The binder covers a patch of helices and neighboring loops on a sulfotransferase family 2 domain-containing protein from Alteromonadaceae, a surface that mixes polar, charged and nonpolar side chains.

Target sequence: MLISHSHSLLFIHIQKTAGTSLTHFLTQAIPDLEELGRPHDPFIRAEALLGNSINNYKTIAFVRNPFDRLVSWYTMIREHGRVLTRAEKDQNPNYNLLWQQVLEQSTSFSEFIENCSEAQDRAGWKPFLYNQLDYLLDANGNVAVDFIGRFEDLNNDVTRMCDLMCIETNHALPHVNKSGHARYREYYNVNTRSLVEARFARDIAYFGYHF

Starting 94-residue minibinder: SEWIEELRAEVARDPEFQRHLRELAERVDETVRAARQPGLSAERIEQFKLVLAYLVFKGYGDPDFLLSYFADYIRKHGPDASPSVMYMQVISDF

Predicted starting complex, target first:
């Protein structure tokens, strides 16, 4: 997670939702931005770390169509295997554990969905099973975020976030020039679509996503 | 690396990719100077130009954003900065 006292901001970084671009932008725009916990920790971890001080912050997060997000994750893991040298791969502890399980247990997106759902990171978490909604719940199970941006409307939602958080927009903004929305459907068959619909039913219902 | 050579071959075939590379080349040189990274080899800088142009060509960000990311990346890693590692970091969003 990322936190700023000067802007009263808590950023929940859900994987594959433009978090690298958002982190870079926020770091440029907010001088006191710092790490809180681990990069992909959920809101409930911030609640545990901050106690009552959490009420002093507005929480922001970005979400993505769960069908598209899983394709993005799989293709990035495959691309990492193709693009990087062995020495570069060995420098990433998460690559050696979580992503290696994916590369060993799947040779296609269908096998990724069918075989890799229980793959664990170093902390024992199963990130391929967690709904994005699970990152955003408080200890009572209520959604505890003040701003939810959408990867599909990134350019506009970054501007809306900046307005809400009083962030200066004179820095280079995150931007996506190409729509890839239709291409994720090509990775699915009837079985894998049904599996993802069942596993991510809460994201689909809460955020209003569909295939 | 074999992937960088694949990118060289792709730019040779695509005038739009060539245009992005031409438009970014001087800005990359200026960014390296402003970041005070004289330890980056000319070969490494040329590889960064190719990768940044490819990222623009594929729509993974605008030139201003990608050059800002590149500047911070080379300040952090110095002579050890890898074009392929930076590429993977940027595409992790998409």
């Amino acid at each position: 997670m990322l936190i700023s006292h000067s802007h009263s901001l808590l950023f929940i970084h859900i994987q594959k939702t433009a978090g690298t671009s958002l982190t870079h932008f926020l770091t440029q725009a907010i001088p006191d931005l710092e790490e809180l916990g681990r990069p992909h920790d959920p809101f409930i971890r911030a609640e545990a770390l901050l106690g009552n001080s959490i009420n002093n912050y507005k929480t922001i997060a970005f979400v993505r169509n769960p069908f598209d997000r899983l394709v993005s994750w799989y293709t990035m893991i495959r691309e990492h295997g193709r693009v990087l040298t062995r020495a570069e791969k060995d420098q990433n502890p998460n690559y050696n554990l979580l992503w290696q399980q994916v590369l060993e247990q799947s040779t296609s997106f269908s096998e990724f969905i069918e075989n890799c759902s229980e793959a664990q990171d170093r902390a024992g978490w199963k990130p391929f099973l967690y709904n994005q909604l699970d990152y955003l719940l408080d200890a009572n199970g209520n959604v505890a975020v003040d701003f939810i941006g959408r990867f599909e409307d990134l350019n506009n939602d970054v501007t809306r976030m900046c307005d809400l958080m009083c962030i200066e927009t004179n820095h280079a903004l995150p931007h996506v020039n190409k729509s890839g929305h239709a291409r994720y459907r090509e990775y699915y068959n009837v079985n894998t679509r049904s599996l993802v619909e069942a596993r991510f039913a809460r994201d689909i219902a809460y955020f209003g996503y569909h295939f | 690396s074999e992937w960088i050579e694949e990118l060289r071959a792709e730019v040779a075939r695509d005038p739009e990719f060539q245009r992005h590379l031409r438009e970014l080349a001087e800005r990359v040189d200026e960014t390296v100077r402003a970041a005070r990274q004289p330890g980056l080899s000319a070969e490494r800088i040329e590889q960064f130009k190719l990768v940044l142009a490819y990222l623009v060509f594929k729509g993974y960000g605008d030139p201003d954003f990608l050059l800002s990311y590149f500047a911070d990346y080379i300040r952090k890693h110095g002579p050890d900065a890898s074009p392929s590692v930076m590429y993977m970091q940027v595409i992790s969003d998409f």

All structures and outcomes here come from computation, and no affinity has been measured. Each round makes substitutions in the template, the best design so far, and is compared with it.

## Round 1: Glycine and aspartate

What does G59M+D64F do? The binder's G59 forms a backbone hydrogen bond with target N177, while its D64 grazes target A172.

The pair is predicted to be deleterious. M59 keeps the bond and F64 packs against A172, so the contacts don't explain the loss.

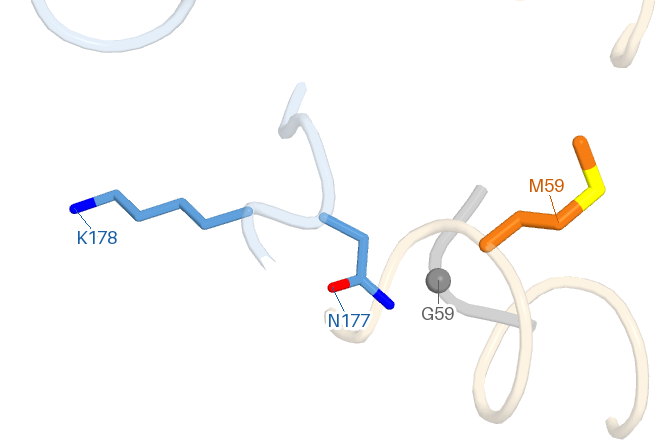
G59M near target N177 and K178, with the old side chain gray, the new one orange and target residues blue. Only one of the repeated predictions is pictured each time, with dashes for its possible hydrogen bonds; the discussion ignores those that don't recur across predictions.

## Round 2: Valine to arginine

The binder's V85 rests against target E88. How does V85R fare?

It is a poorer predicted binder. R85 forms a salt bridge with E88 and a hydrogen bond with target Q91, while binder F65 loses target L173. The new polar contacts may not repay the cost of ordering a long, flexible side chain.

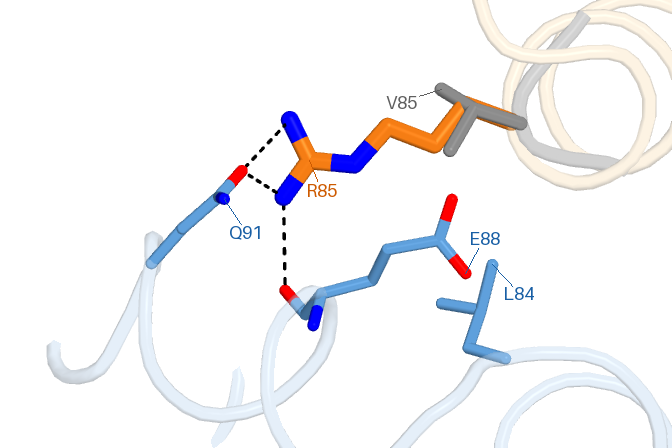
V85R beside target L84, E88 and Q91.

## Round 3: Acid to amide

What about D62N, where the binder's loop aspartate only brushes target H175?

This is a predicted gain, and it becomes the template. N62 packs against H175 and binder Q89 gains a backbone hydrogen bond to target T20, though binder F65 and F94 shed some packing. A neutral amide may settle against this target loop more easily than a charged group.

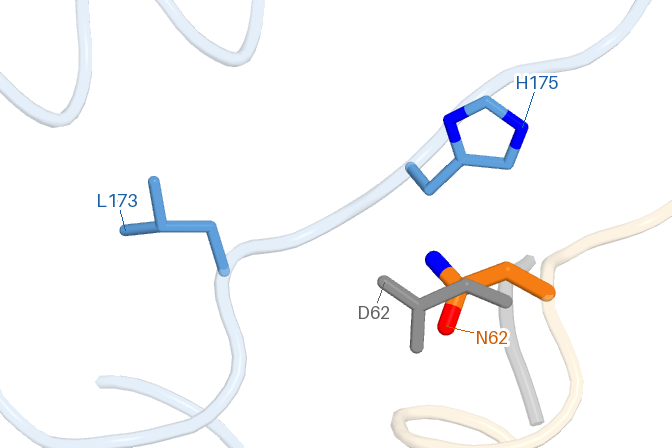
D62N with target L173 and H175.

## Round 4: Exchanging aromatics

The binder's W3 leans on target V83, and its Y69 lies against target T20 and H24, with a backbone hydrogen bond to H24. What follows from W3F+Y69F?

The variant is less likely to bind, by the model. Both phenylalanines keep those contacts, leaving no evident cause.

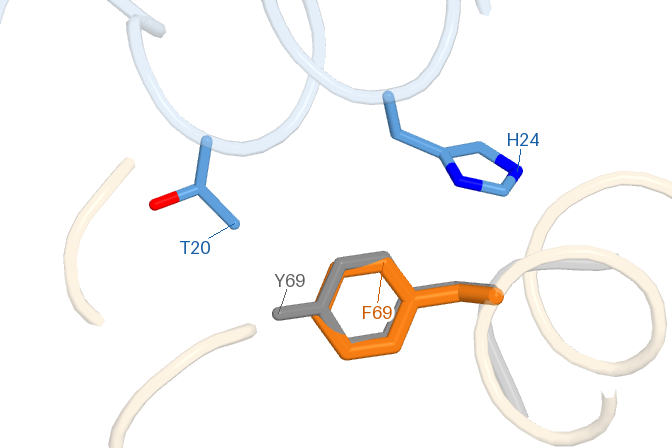
Y69F against target T20 and H24.

## Round 5: Phenylalanine and serine

How does F65D+S84Y compare? The binder's F65 sits against target S21, H24 and P174, and its S84 skims target V83, L84 and E88.

The predicted loss is large, and the model cannot place the binder with confidence. Trading a packed ring for a charge is a plausible cause, but the bulky Y84 could also interfere.

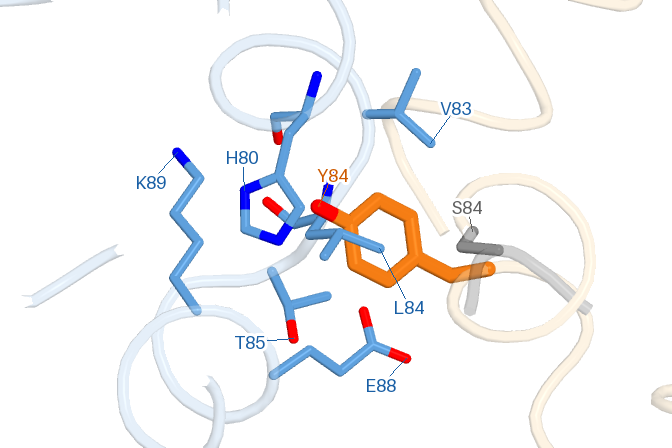
S84Y laid onto the earlier pose, near target V83, L84 and E88.

## Round 6: Two rings near the tail

What happens with Y87F+F94L? The binder's Y87 hydrogen-bonds to target E79 and packs on E79 and V83. Its terminal F94 contacts target V176 and N177, with backbone bonds to target R64 and S72.

The result is a much poorer predicted binder. F87 lacks the hydroxyl and loses E79. L94 keeps the backbone bonds, but neighboring D93 loses its bond to target G19 as the tail's contacts rearrange. Either substitution could be responsible.

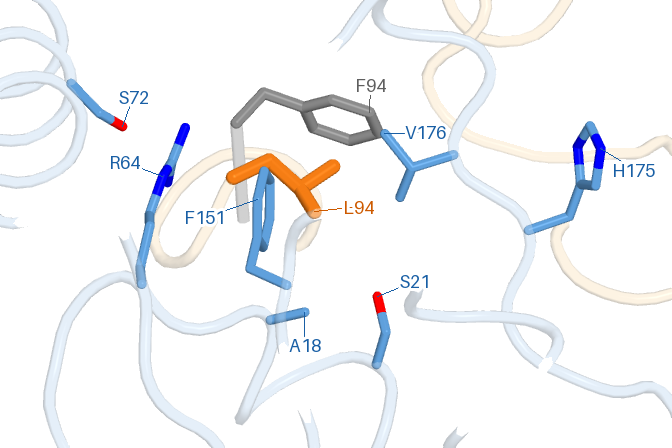
F94L among target A18, R64, S72 and V176.

## Round 7: Larger and smaller

The binder's Y60 has no lasting target contact, while its V85 packs on target E88. What does Y60W+V85A bring?

It brings a large predicted loss. W60 still finds no steady partner, and A85 hardly reaches target L84 and E88. Lost packing may matter, though tryptophan could also disturb the binder's own loop.

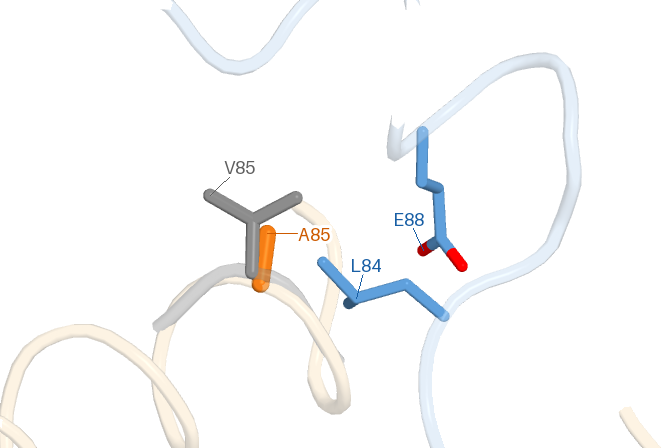
V85A near target L84 and E88.

## Round 8: Moving charges

What comes of D72S+I91R? The binder's D72 rests on target H24, and its I91 on target E79.

This pair is more likely to bind, by the model, and both substitutions enter the template. Binder S72 only grazes target H24 and Q28, while R91 forms a salt bridge with target E79, hydrogen-bonds to T75 and packs on M76. Arginine's long stem and charged tip seem suited to this mixed surface, although its effect isn't isolated.

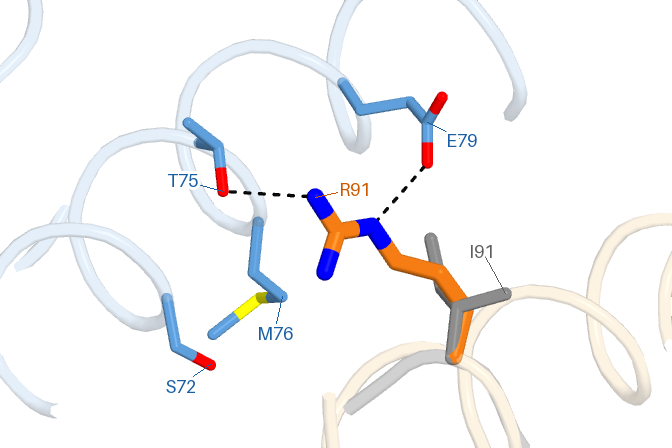
I91R with target T75, M76 and E79.

## Round 9: Polar to nonpolar

How does Q89L+R91V fare? The binder's Q89 has a backbone bond to target T20, and its R91 engages target T75, M76 and E79.

The pair is predicted to be strongly deleterious. L89 keeps its bond, but V91 loses all those partners and merely brushes target K16. That makes the missing arginine the likelier cause.

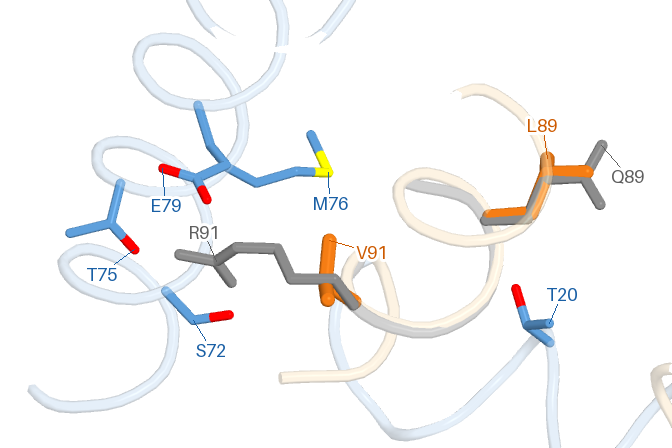
R91V and Q89L with target T20, T75, M76 and E79.

## Round 10: Two phenylalanines

The binder's F65 now covers target S21, H24, A172 and P174. Its F94 packs on target V176, with backbone bonds to target R64 and S72. What does F65L+F94Y do?

It makes a poorer predicted binder. Y94 adds packing on target F151 and a hydrogen bond to the H175 backbone, but L65 retains only P174. As in round 5, the broad ring at 65 may be missed, though neither round changes it alone.

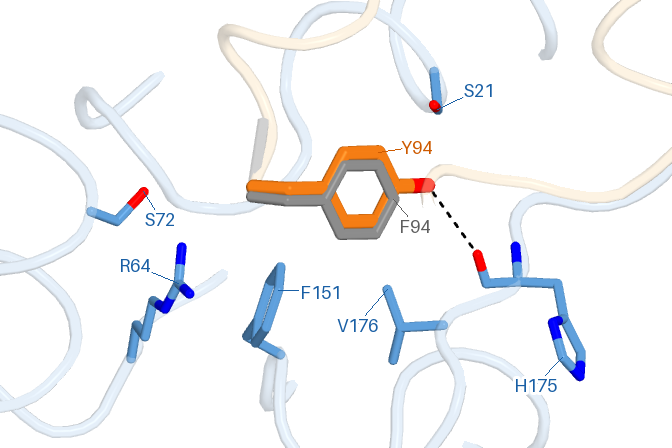
F94Y among target R64, S72, F151, H175 and V176.

## Round 11: Methionine to tyrosine

What about M88Y, where the binder's methionine nestles among target M76, E79, H80, V83 and L84?

The substitution is predicted to be neutral and is not kept. Y88 reaches target W99 and hydrogen-bonds to the M76 backbone, but gives up E79 and V83. The exchanges apparently balance.

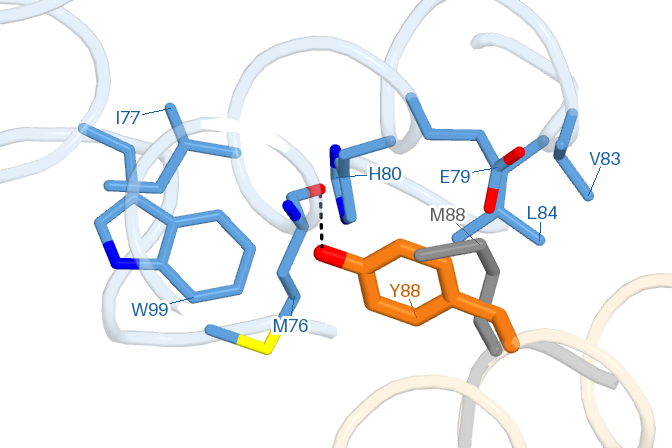
M88Y among target M76, H80, L84 and W99.

## Round 12: Two positive charges

How does S84R+D93K compare? The binder's S84 lightly touches target V83, L84 and E88. Its D93 hydrogen-bonds to the target backbone at G19, T20 and S21, to the T20 and S21 side chains, and through its own backbone to R64.

The variant is far less likely to bind, by the model, and sits in a different pose. K93 contacts target T20 and M76, while R84 bonds to the target's L33 backbone. Lysine cannot accept hydrogen bonds as aspartate does, which may unseat the tail, though R84 could contribute.

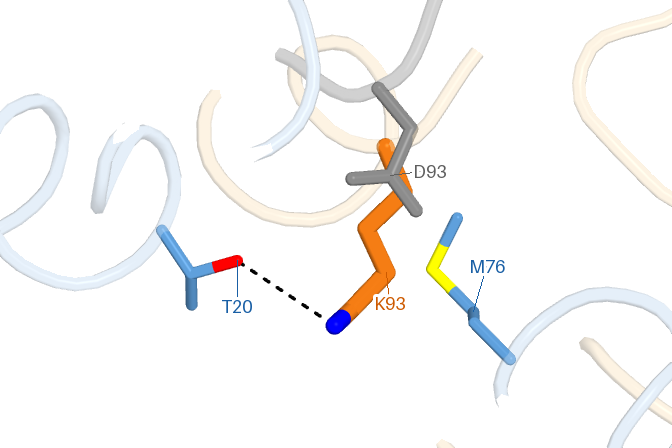
D93K near target T20 and M76, with the old binder laid onto the new pose.

## Round 13: A longer acid

The binder's D64 scarcely meets target A172. What does D64E change?

The prediction is essentially unchanged, so the template stays. E64 is just as peripheral, which probably makes its extra length unimportant.

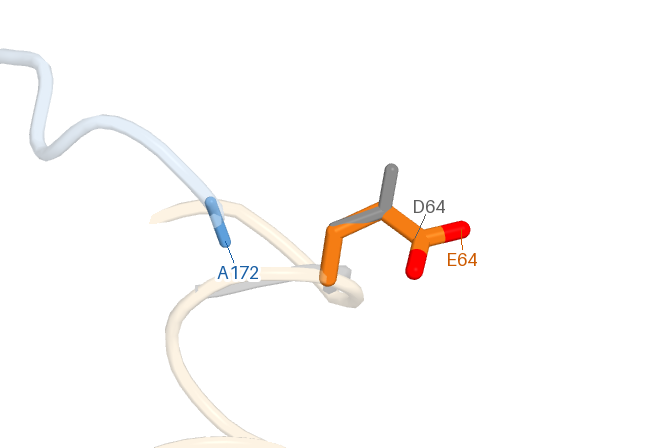
D64E beside target A172.

## Round 14: Lysine to arginine

What happens with K58R, at a binder position with no steady target partner?

It is about as likely to bind, by the model, and is left behind. R58 forms a salt bridge with target E79, perhaps adding little because binder R91 already pairs with that charge.

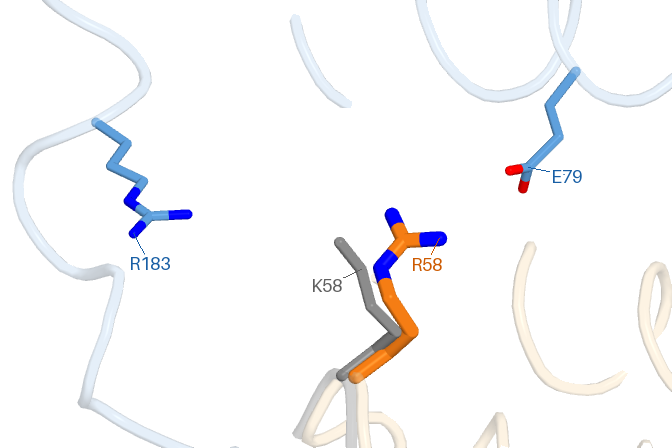
K58R with target E79 and R183.

## Round 15: Histidine and threonine

The binder's S72 grazes target H24 and Q28, while its D93 packs on target A18 and T20 and bonds along G19 to S21. What follows from S72H+D93T?

The outcome is a predicted loss. H72 packs on H24, but T93 keeps hydrogen bonds only to S21, and binder M88 loses target M76. The thinner network at 93 is a likely contributor, since a hydroxyl cannot fully replace a carboxylate.

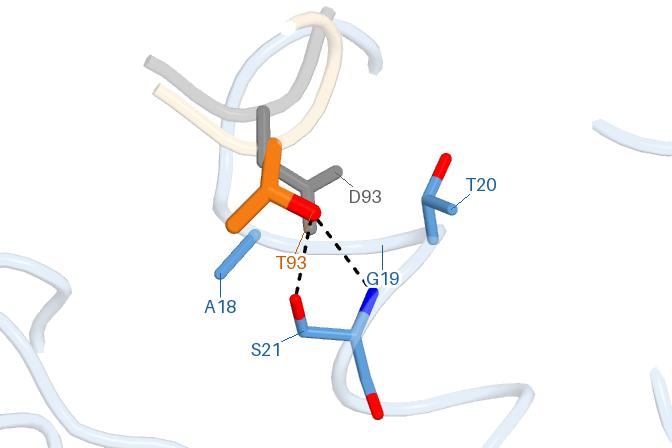
D93T with target A18, G19, T20 and S21.

## Round 16: Reversing a charge

What does E6R do to a binder whose E6 forms a salt bridge with target R82?

This substitution alone causes a large predicted loss, and no reliable pose emerges. Attraction to R82 presumably turns into repulsion.

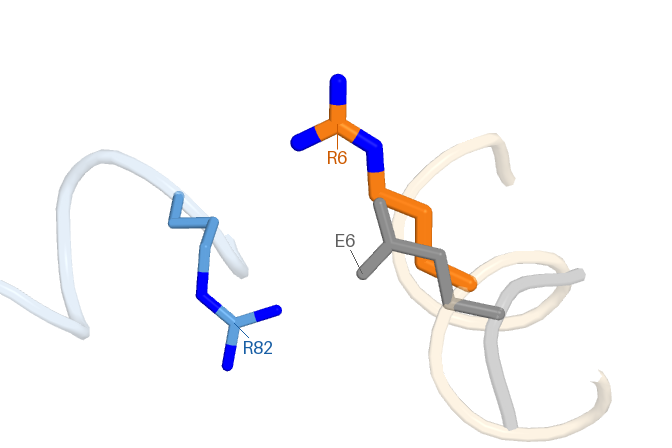
E6R laid onto the earlier pose, beside target R82.

## What the target wants

The best design carries D62N+D72S+I91R. It is a far better predicted binder than the start, with a confidently modelled interface.

Final sequence: SEWIEELRAEVARDPEFQRHLRELAERVDETVRAARQPGLSAERIEQFKLVLAYLVFKGYGNPDFLLSYFASYIRKHGPDASPSVMYMQVRSDF

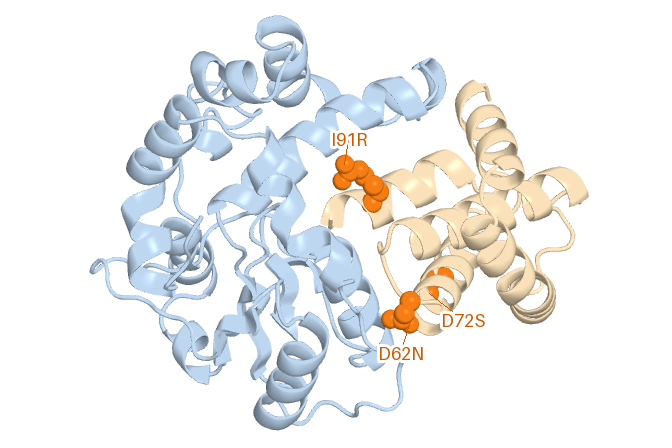
The final complex, with the target pale blue, the binder pale orange and side chains that differ from the start as orange spheres.

Single substitutions give the clearest guidance. The predictions favor an acid at binder position 6 facing target R82, asparagine over aspartate at 62 beside target H175, and valine over arginine at 85 against target E88. Binder position 88 accepts either methionine or tyrosine between target M76 and L84.

Paired substitutions suggest, less firmly, that the binder needs aspartate at 93 for target G19 to S21, arginine at 91 for target T75, M76 and E79, and phenylalanine at 65 across target H24 and P174. They also support keeping binder Y87 beside target E79, and F94 at the tail, where its backbone meets target R64 and S72.

The predictions argue against placing a positive charge opposite target R82, shrinking well-packed side chains, or counting on an extra salt bridge to help by itself.